# Fitting an antibody to an mRNA interferase

This site on an mRNA interferase from unclassified Lachnospiraceae mixes acidic, basic and greasy side chains, many on loops. A binder must cover the nonpolar patches without leaving buried polar groups unpaired.

Target: MIETGGIYHISQNELPTGHEIWSNRPGIVISSNESLQTEGTVKIVYVSSKDRNRPNSVRISDKSFFHKNRGKKYREHIALCSQIHTVDKCRLESFYGKVSGKELKEIESAVKQTLF

Starting antibody Fv: VH: QVQLQQPGAELVRPGASVKLSCKASGYTPTAIVSNWFKQRPDQGLEWIGRILLHFGQTHYNQKFKDKAILTVDRSSSTAYMQLSSLTSEDSAVYYCTRRIYYYEDDRIEDYWGQGTSVTVSS VL: DVVMTQTPLSLPVSLGDQASISCRSSQTLLYGNGNTDLHWYLQKPGQSPKLLIYKVSNLASGVPDRFSGSGSGTDFTLKISRVEAEDLGVYFCSQYIGYSITFGGGTKLEIK

The two are predicted to dock like this:
Amino acid sequence: MIETGGIYHISQNELPTGHEIWSNRPGIVISSNESLQTEGTVKIVYVSSKDRNRPNSVRISDKSFFHKNRGKKYREHIALCSQIHTVDKCRLESFYGKVSGKELKEIESAVKQTLF
Amino acid sequence: QVQLQQPGAELVRPGASVKLSCKASGYTPTAIVSNWFKQRPDQGLEWIGRILLHFGQTHYNQKFKDKAILTVDRSSSTAYMQLSSLTSEDSAVYYCTRRIYYYEDDRIEDYWGQGTSVTVSS
Amino acid sequence: DVVMTQTPLSLPVSLGDQASISCRSSQTLLYGNGNTDLHWYLQKPGQSPKLLIYKVSNLASGVPDRFSGSGSGTDFTLKISRVEAEDLGVYFCSQYIGYSITFGGGTKLEIK
């Protein structure tokens, strides 16, 4: 199910042609559940392991992601809340997990500070 | 393990329509998109389109936008493709697929149905 | 649309031979994040295609290490170090993005 706070793989939109933000990584859905029912697009923030010193970043617990007990070393999960993206629903691929209620509130606060 | 069940064959007349099914079983909550492909004998694969299984939102290859309609029955975990105005050019094997990305190791798995052979015969 | 061109169309081999299959895209597949969604499939007679290599060089689950993939940009190669009978079939390269998926025309690996 696609829902607010859900974490999904976000596929490439197009081949590189300019200013589009690069994808093929996790995105957290920040659209309301109401808008998810009616719109062909969703609002997301990307999760990164390599960006640093970005304002309004929120750490996401590794426990918020589905794991198949593979014993792989986990990476950092940083929600880049200063960069809000609108993506077509067709770019959502596999479901990766869901942020906690606490994490969702932190994301909402960080997004609010970016907008106002 | 995801398994995708497709009927083996469909025999149809020119000008008719056919509705092909693809039922998923096994662990499916992580696969939220289904893609469809066409393969004619001794030819490559053509992508028809994709459907977002939860909302039914579709995206089509422009070549197939007037030929194929993708739908989903969420209650039965079944995706459908309806092909209309059938001609001999539509005789092919049609596959449904689901792709799963695994975040922990960036691994990809593809699951393919066995395909439905559609024969358009006058 | 991105056109994927494979060569050769037919590749006759003896068991134990090394085999090499080429795939060329009409546009670069190098993304700014370093990912390239170039994949290889094997379709054995009477079966559906199965993922063999994903993102240029990563072996899919259960694929033996005699298979390897390489390449960047527009030119990609699948290699088999020693062909076995189970490797016979048609090989396809593909590029995959959420709204555009295209395949090469295929390369049939068959016994001389």
């Amino acid at each position: 199910m696609i829902e607010t706070g859900g974490i999904y793989h976000i596929s490439q939109n197009e081949l590189p042609t300019g200013h589009e933000i690069w994808s093929n990584r996790p995105g957290i859905v920040i659209s309301s559940n109401e808008s998810l029912q009616t719109e062909g697009t969703v609002k997301i923030v990307y999760v990164s392991s390599k960006d640093r010193n970005r304002p309004n970043s929120v750490r996401i617990s590794d426990k918020s992601f589905f794991h198949k007990n593979r014993g792989k070393k986990y990476r950092e999960h940083i929600a880049l809340c200063s960069q809000i993206h609108t993506v077509d629903k067709c770019r959502l691929e596999s479901f990766y997990g869901k942020v906690s209620g606490k994490e969702l509130k932190e994301i909402e606060s960080a997004v609010k500070q970016t907008l106002f | 393990q995801v398994q995708l069940q497709q009927p083996g064959a469909e025999l149809v007349r020119p000008g008719a329509s056919v509705k092909l099914s693809c039922k998923a079983s096994g662990y499916t909550p992580t696969a939220i998109v289904s893609n469809w492909f066409k393969q004619r004998p001794d030819q490559g694969l053509e992508w028809i389109g994709r459907i977002l299984l939860h909302f039914g939102q579709t995206h089509y290859n422009q070549k197939f936008k007037d030929k194929a309609i993708l739908t989903v029955d969420r209650s039965s975990s079944t995706a459908y493709m309806q092909l209309s105005s059938l001609t001999s050019e539509d005789s092919a094997v049609y596959y449904c697929t689901r792709r799963i990305y695994y975040y922990e190791d960036d691994r990809i798995e593809d699951y393919w149905g066995q395909g439905t052979s559609v024969t358009v015969s006058s | 649309d991105v056109v994927m061109t494979q060569t050769p169309l037919s590749l006759p081999v003896s068991l134990g031979d090394q085999a090499s299959i080429s795939c060329r895209s009409s546009q670069t597949l190098l993304y700014g994040n370093g990912n390239t969604d170039l994949h290889w499939y094997l379709q054995k007679p009477g079966q559906s295609p199965k993922l063999l290599i994903y993102k240029v060089s990563n072996l899919a689950s259960g694929v033996p290490d005699r298979f390897s993939g390489s390449g960047s940009g527009t030119d990609f190669t699948l290699k088999i170090s020693r062909v076995e009978a189970e490797d016979l079939g048609v090989y396809f390269c593909s590029q995959y993005i959420g709204y555009s998926i295209t395949f090469g025309g295929g390369t049939k690996l068959e016994i001389k």

All structures and binding outcomes here are computed predictions, with no affinity measurements behind them. Antibody residues carry VH or VL and are numbered sequentially along each chain; unlabelled residues are the target's. Each step edits the current lead and is compared with it.

## Around Glu93

Step 1 changes VH arginine 107 to glutamate and VL tyrosine 96 to arginine, and is predicted to boost binding. VH 107, previously without a steady partner, forms a salt bridge with Arg70. VL 96 trades its hydrogen bond to Glu93 for a salt bridge. Both edits pair opposite charges, so either could be responsible. This becomes the current lead.

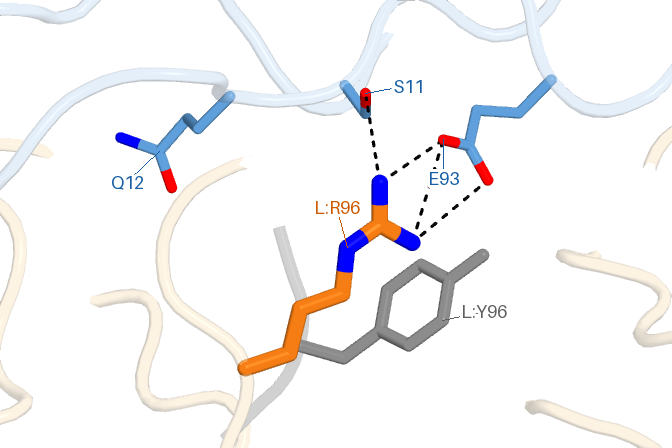
VL tyrosine 96 to arginine near Ser11, Gln12 and Glu93, with the old side chain gray, the new orange and target residues blue. Here and below, any dashes link polar atoms that lie close in one sampled model; the text follows the consensus of the predictions, so the two can differ.

Step 2, VL arginine 96 to aspartate with VL glycine 98 to asparagine, scores below the current lead and is dropped. VL 98 only grazes Gln12, Asn13 and Glu14 either way. The likelier culprit is VL Asp96, which loses the Glu93 salt bridge and brings a like charge nearby.

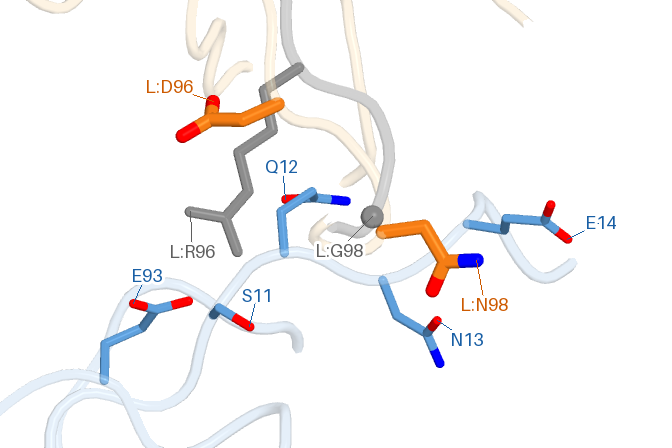
VL arginine 96 to aspartate and glycine 98 to asparagine, with Ser11 to Glu14 and Glu93.

In step 3, VH arginine 50 to isoleucine and VH leucine 52 to phenylalanine leave predicted binding about level. VH 50 gives up a Glu93 salt bridge and a hydrogen bond to the Cys90 backbone. VH Phe52 rests against both residues, perhaps compensating. Neither edit is kept.

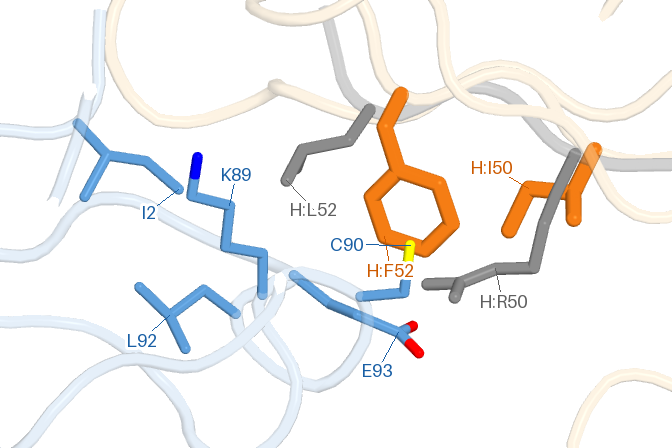
VH arginine 50 to isoleucine and leucine 52 to phenylalanine, near Cys90 and Glu93.

## The VL loops and the Tyr8 patch

Step 4 combines VH aspartate 106 to serine, VL tyrosine 31 to threonine and VL arginine 96 to asparagine. The result is expected to be a weaker binder and is discarded. VL Tyr31 had covered Gln12, Leu15 and Pro16 and hydrogen-bonded to the Glu14 backbone; threonine hardly reaches this loop. The VL 96 salt bridge also disappears. Both losses probably outweigh that of VH Asp106, which only skimmed Asn24.

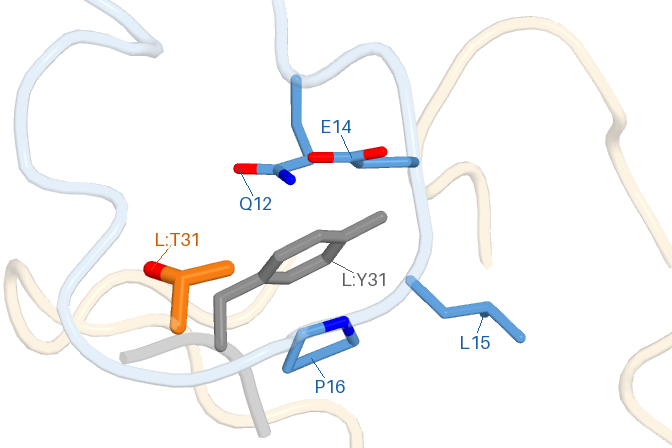
VL tyrosine 31 to threonine, with Gln12, Glu14, Leu15 and Pro16.

With VL asparagine 33 to serine and VL glycine 98 to aspartate, step 5 scores about even, and the current lead stays. VL 33 loses its hydrogen bond to Ser23, while VL Asp98 brushes more neighbours without gripping any. That hydrogen bond seems dispensable in this combination.

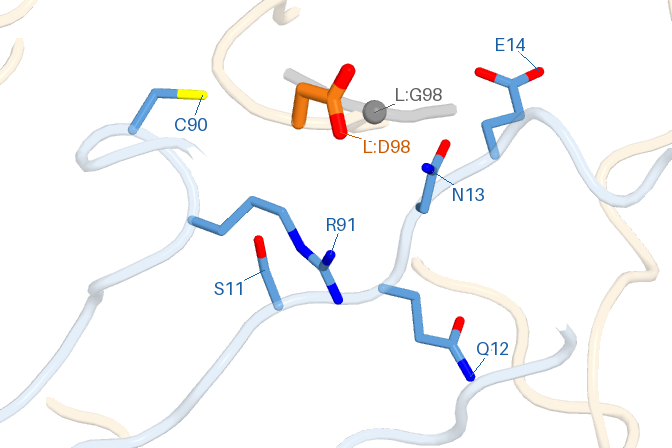
VL glycine 98 to aspartate, near Ser11 to Glu14, Cys90 and Arg91.

Step 6 brings VH isoleucine 32 to leucine, VL glycine 32 to serine and VL glycine 98 to asparagine, and scores above the current lead. VH Leu32 retains Tyr8, Glu93 and Ser94, exchanges Phe95 for Ile2, and adds a backbone hydrogen bond with Glu93. VL 32, formerly unengaged, bonds backbone to backbone with Pro16; VL 98 stays peripheral. The new backbone pairing may explain the gain, though no edit is isolated. All three carry forward.

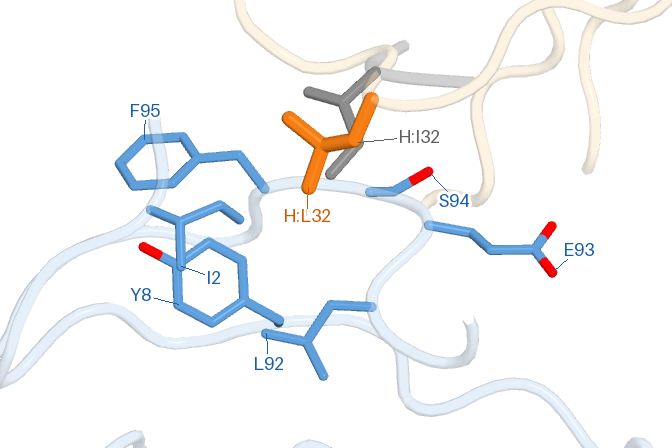
VH isoleucine 32 to leucine, among Ile2, Tyr8 and Leu92 to Phe95.

## The VH loops

Step 7 tries VH leucine 52 to asparagine and VL leucine 30 to valine, with little predicted change; neither is retained. VH 52 loosens its contact with Lys89 and Cys90, while VL 30 loses only a glancing touch on Pro16. A new hydrogen bond from VH His54 to the Ile2 backbone may offset this.

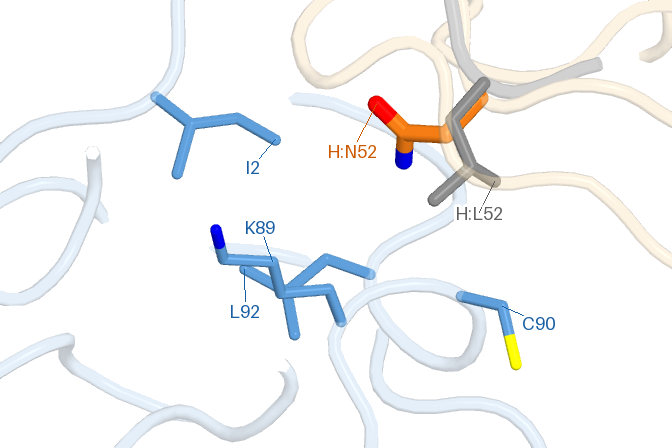
VH leucine 52 to asparagine, with Ile2, Lys89, Cys90 and Leu92.

VH arginine 50 to glycine, VH tyrosine 102 to phenylalanine and VL serine 61 to alanine make up step 8, which is predicted to diminish binding and is set aside. VH 50 again loses Cys90 and Glu93, now without a phenylalanine at VH 52 to fill in. VH 102 shifts from Phe66 and Lys68 to Asn69 and Arg70, and VL 61 loses faint contact with Lys68. The empty space left by glycine is a plausible cost.

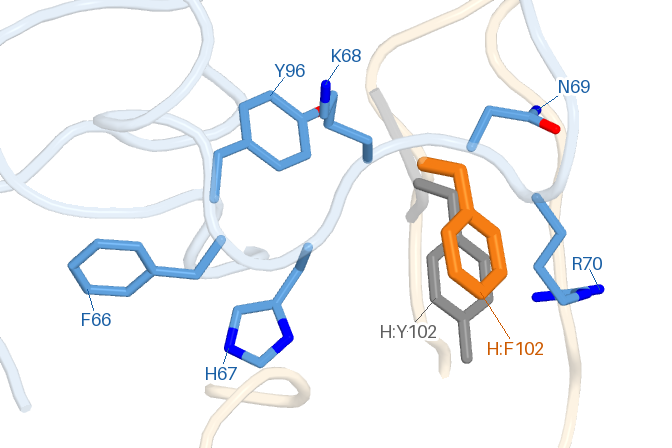
VH tyrosine 102 to phenylalanine, near Phe66 to Arg70 and Tyr96.

Step 9, VH leucine 32 to phenylalanine plus VH isoleucine 100 to methionine, scores far below the current lead and goes no further. VH Phe32 keeps the Glu93 backbone bond and swaps Ile2 for Phe95. VH 100 only brushes Ser94 in either form. These contacts do not explain so large a drop; the ring may be too bulky.

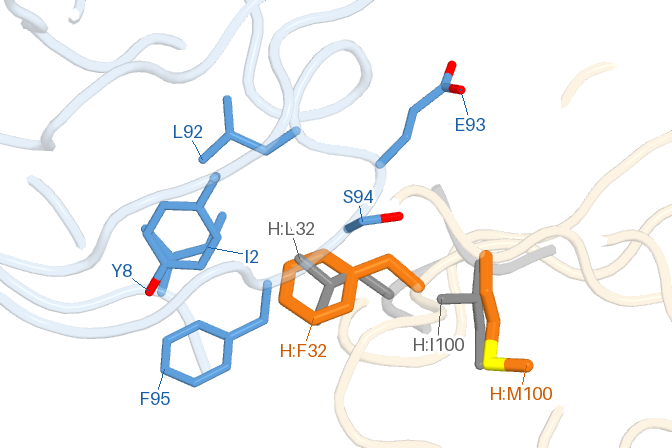
VH leucine 32 to phenylalanine and isoleucine 100 to methionine, with Ile2, Tyr8 and Leu92 to Phe95.

Step 10 changes VH tyrosine 102 to histidine and VH glutamate 104 to aspartate, and scores about the same. VH His102 keeps Lys68 but releases Phe66. VH Asp104 still holds His67 and adds hydrogen bonds to the Lys68 and Asn69 backbone. Gains and losses may cancel, and the current lead stands.

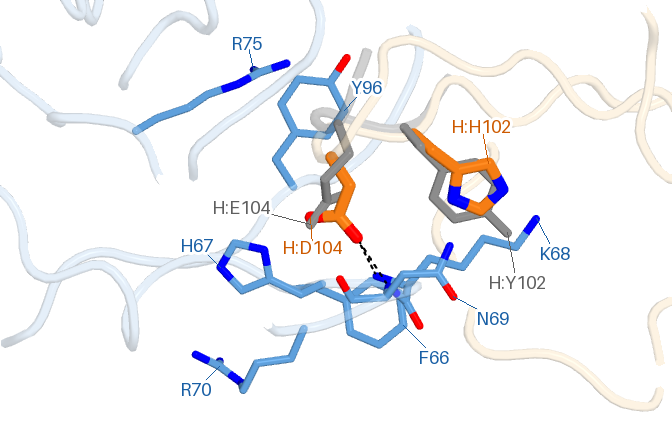
VH tyrosine 102 to histidine and glutamate 104 to aspartate, beside Phe66 to Arg70.

## Beside Asn24 and Cys90

Step 11, VL asparagine 35 to glutamate alone, leaves predicted binding essentially unchanged and is not adopted. Light contact with Gln12, Trp22 and Asn24 becomes a hydrogen bond to Asn24, but VL Asn33 loses its bond to Gln12, suggesting an even trade.

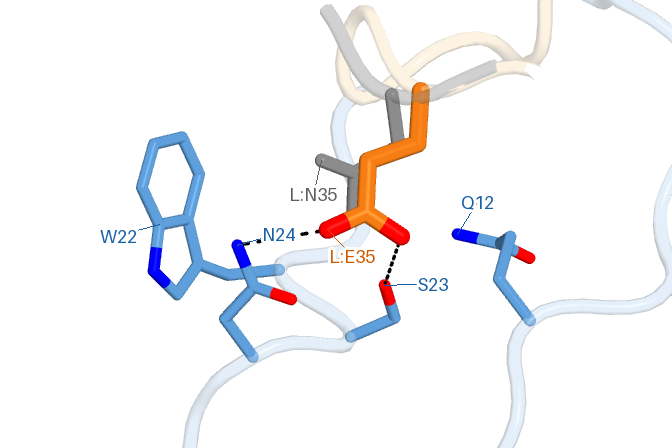
VL asparagine 35 to glutamate, with Gln12, Trp22, Ser23 and Asn24.

Step 12, VH leucine 52 to histidine alone, is expected to give a stronger binder and becomes the current lead. Leucine lay against Lys89 and Cys90; histidine keeps Cys90 and hydrogen-bonds to the Leu92 backbone. VL Tyr99 also gains Asp88 and Arg91. Since phenylalanine and asparagine brought no gain in their combinations, this spot probably rewards ring shape and hydrogen bonding together.

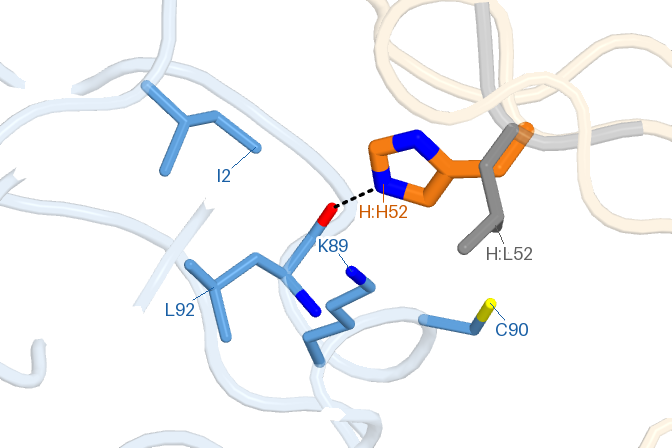
VH leucine 52 to histidine, with Ile2, Lys89, Cys90 and Leu92.

## CDR-H3 and its neighbours

Step 13 joins VH tyrosine 102 to isoleucine, VH aspartate 105 to glutamate and VL leucine 29 to phenylalanine. It scores roughly level and is not kept. VH 102 loses Phe66, and VH 105 exchanges a Lys73 salt bridge for a hydrogen bond to Asn69. VL 29, previously unengaged, now lies against Glu14 and Leu15, possibly balancing those losses.

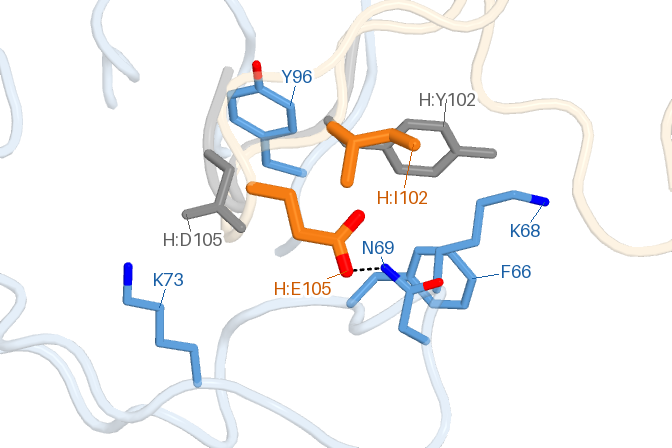
VH tyrosine 102 to isoleucine and aspartate 105 to glutamate, near Phe66, Lys68, Asn69 and Lys73.

In step 14, VH arginine 99 to glycine with VH tyrosine 102 to phenylalanine is predicted to diminish binding, so both are dropped. VH 99 stays marginal to Glu93 and Ser94. VH 102 leaves Phe66 and Lys68 for His9, Pro26, Phe65, Arg70 and Tyr96, while VH Tyr101 loses its packing against Glu93 and Ser94. The loop apparently rearranges, perhaps loosened by glycine.

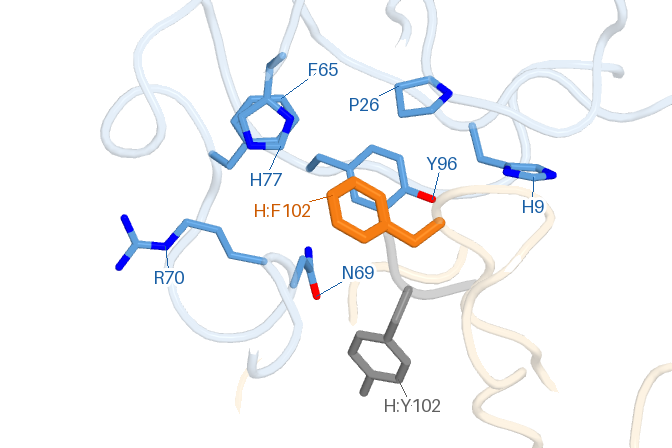
VH tyrosine 102 to phenylalanine, with His9, Pro26, Phe65, Arg70 and Tyr96.

Step 15 makes VH leucine 32 to threonine, VH glutamate 104 to tyrosine and VL isoleucine 97 to histidine. This design is expected to be a much weaker binder and is discarded. VH 32 keeps only Glu93, and VL 97 keeps Leu15 but loses Pro16. VH 104 abandons His67 for Ser49, Arg75, Glu76 and His77. Its new hydrogen bonds seemingly cannot repay the lost nonpolar contact.

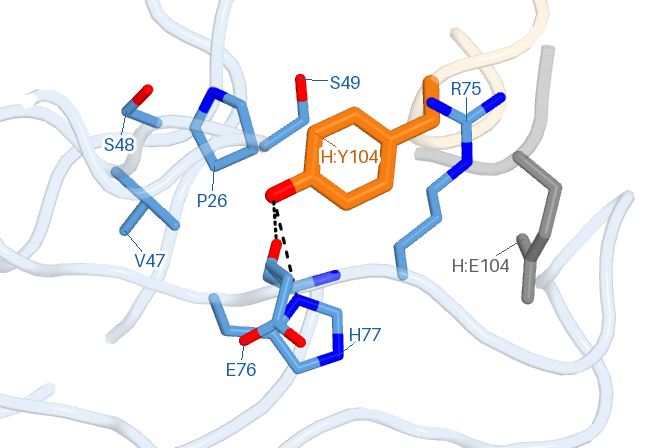
VH glutamate 104 to tyrosine, near Ser49, Arg75, Glu76 and His77.

## What the target wants

The best design comes from step 12 and includes the edits of steps 1 and 6. It scores far above the start, with a confidently predicted interface.

Final design: VH: QVQLQQPGAELVRPGASVKLSCKASGYTPTALVSNWFKQRPDQGLEWIGRIHLHFGQTHYNQKFKDKAILTVDRSSSTAYMQLSSLTSEDSAVYYCTRRIYYYEDDEIEDYWGQGTSVTVSS VL: DVVMTQTPLSLPVSLGDQASISCRSSQTLLYSNGNTDLHWYLQKPGQSPKLLIYKVSNLASGVPDRFSGSGSGTDFTLKISRVEAEDLGVYFCSQRINYSITFGGGTKLEIK

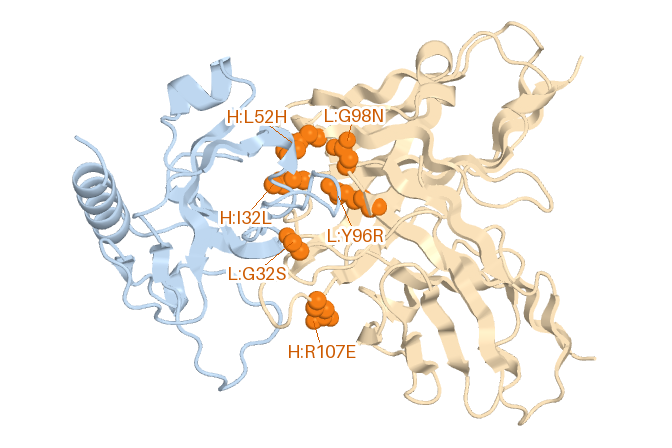
The final complex, with the target pale blue, the binder pale orange and side chains that differ from the start as orange spheres.

The predictions favor positive charge around Glu93, from VL Arg96 and VH Arg50, and acidic residues facing the basic loop: VH Glu107 and VH Glu109 end up paired with Lys68, and VH Asp105 with Lys73. They favor leucine at VH 32 against Ile2 and Tyr8, and histidine at VH 52 reaching the Leu92 backbone. VL Tyr31 and VL Ile97 cover Leu15 and Pro16, while VH Tyr101 and VH Tyr103, never edited, supply broad aromatic contact.

Though mostly from combined edits, the predictions argue against aspartate or asparagine at VL 96, phenylalanine or threonine at VH 32, shrinking VL Tyr31, and glycine at VH 50 or VH 99 paired with phenylalanine at VH 102. Extra contacts alone do not ensure better predicted binding, especially when they displace existing ones.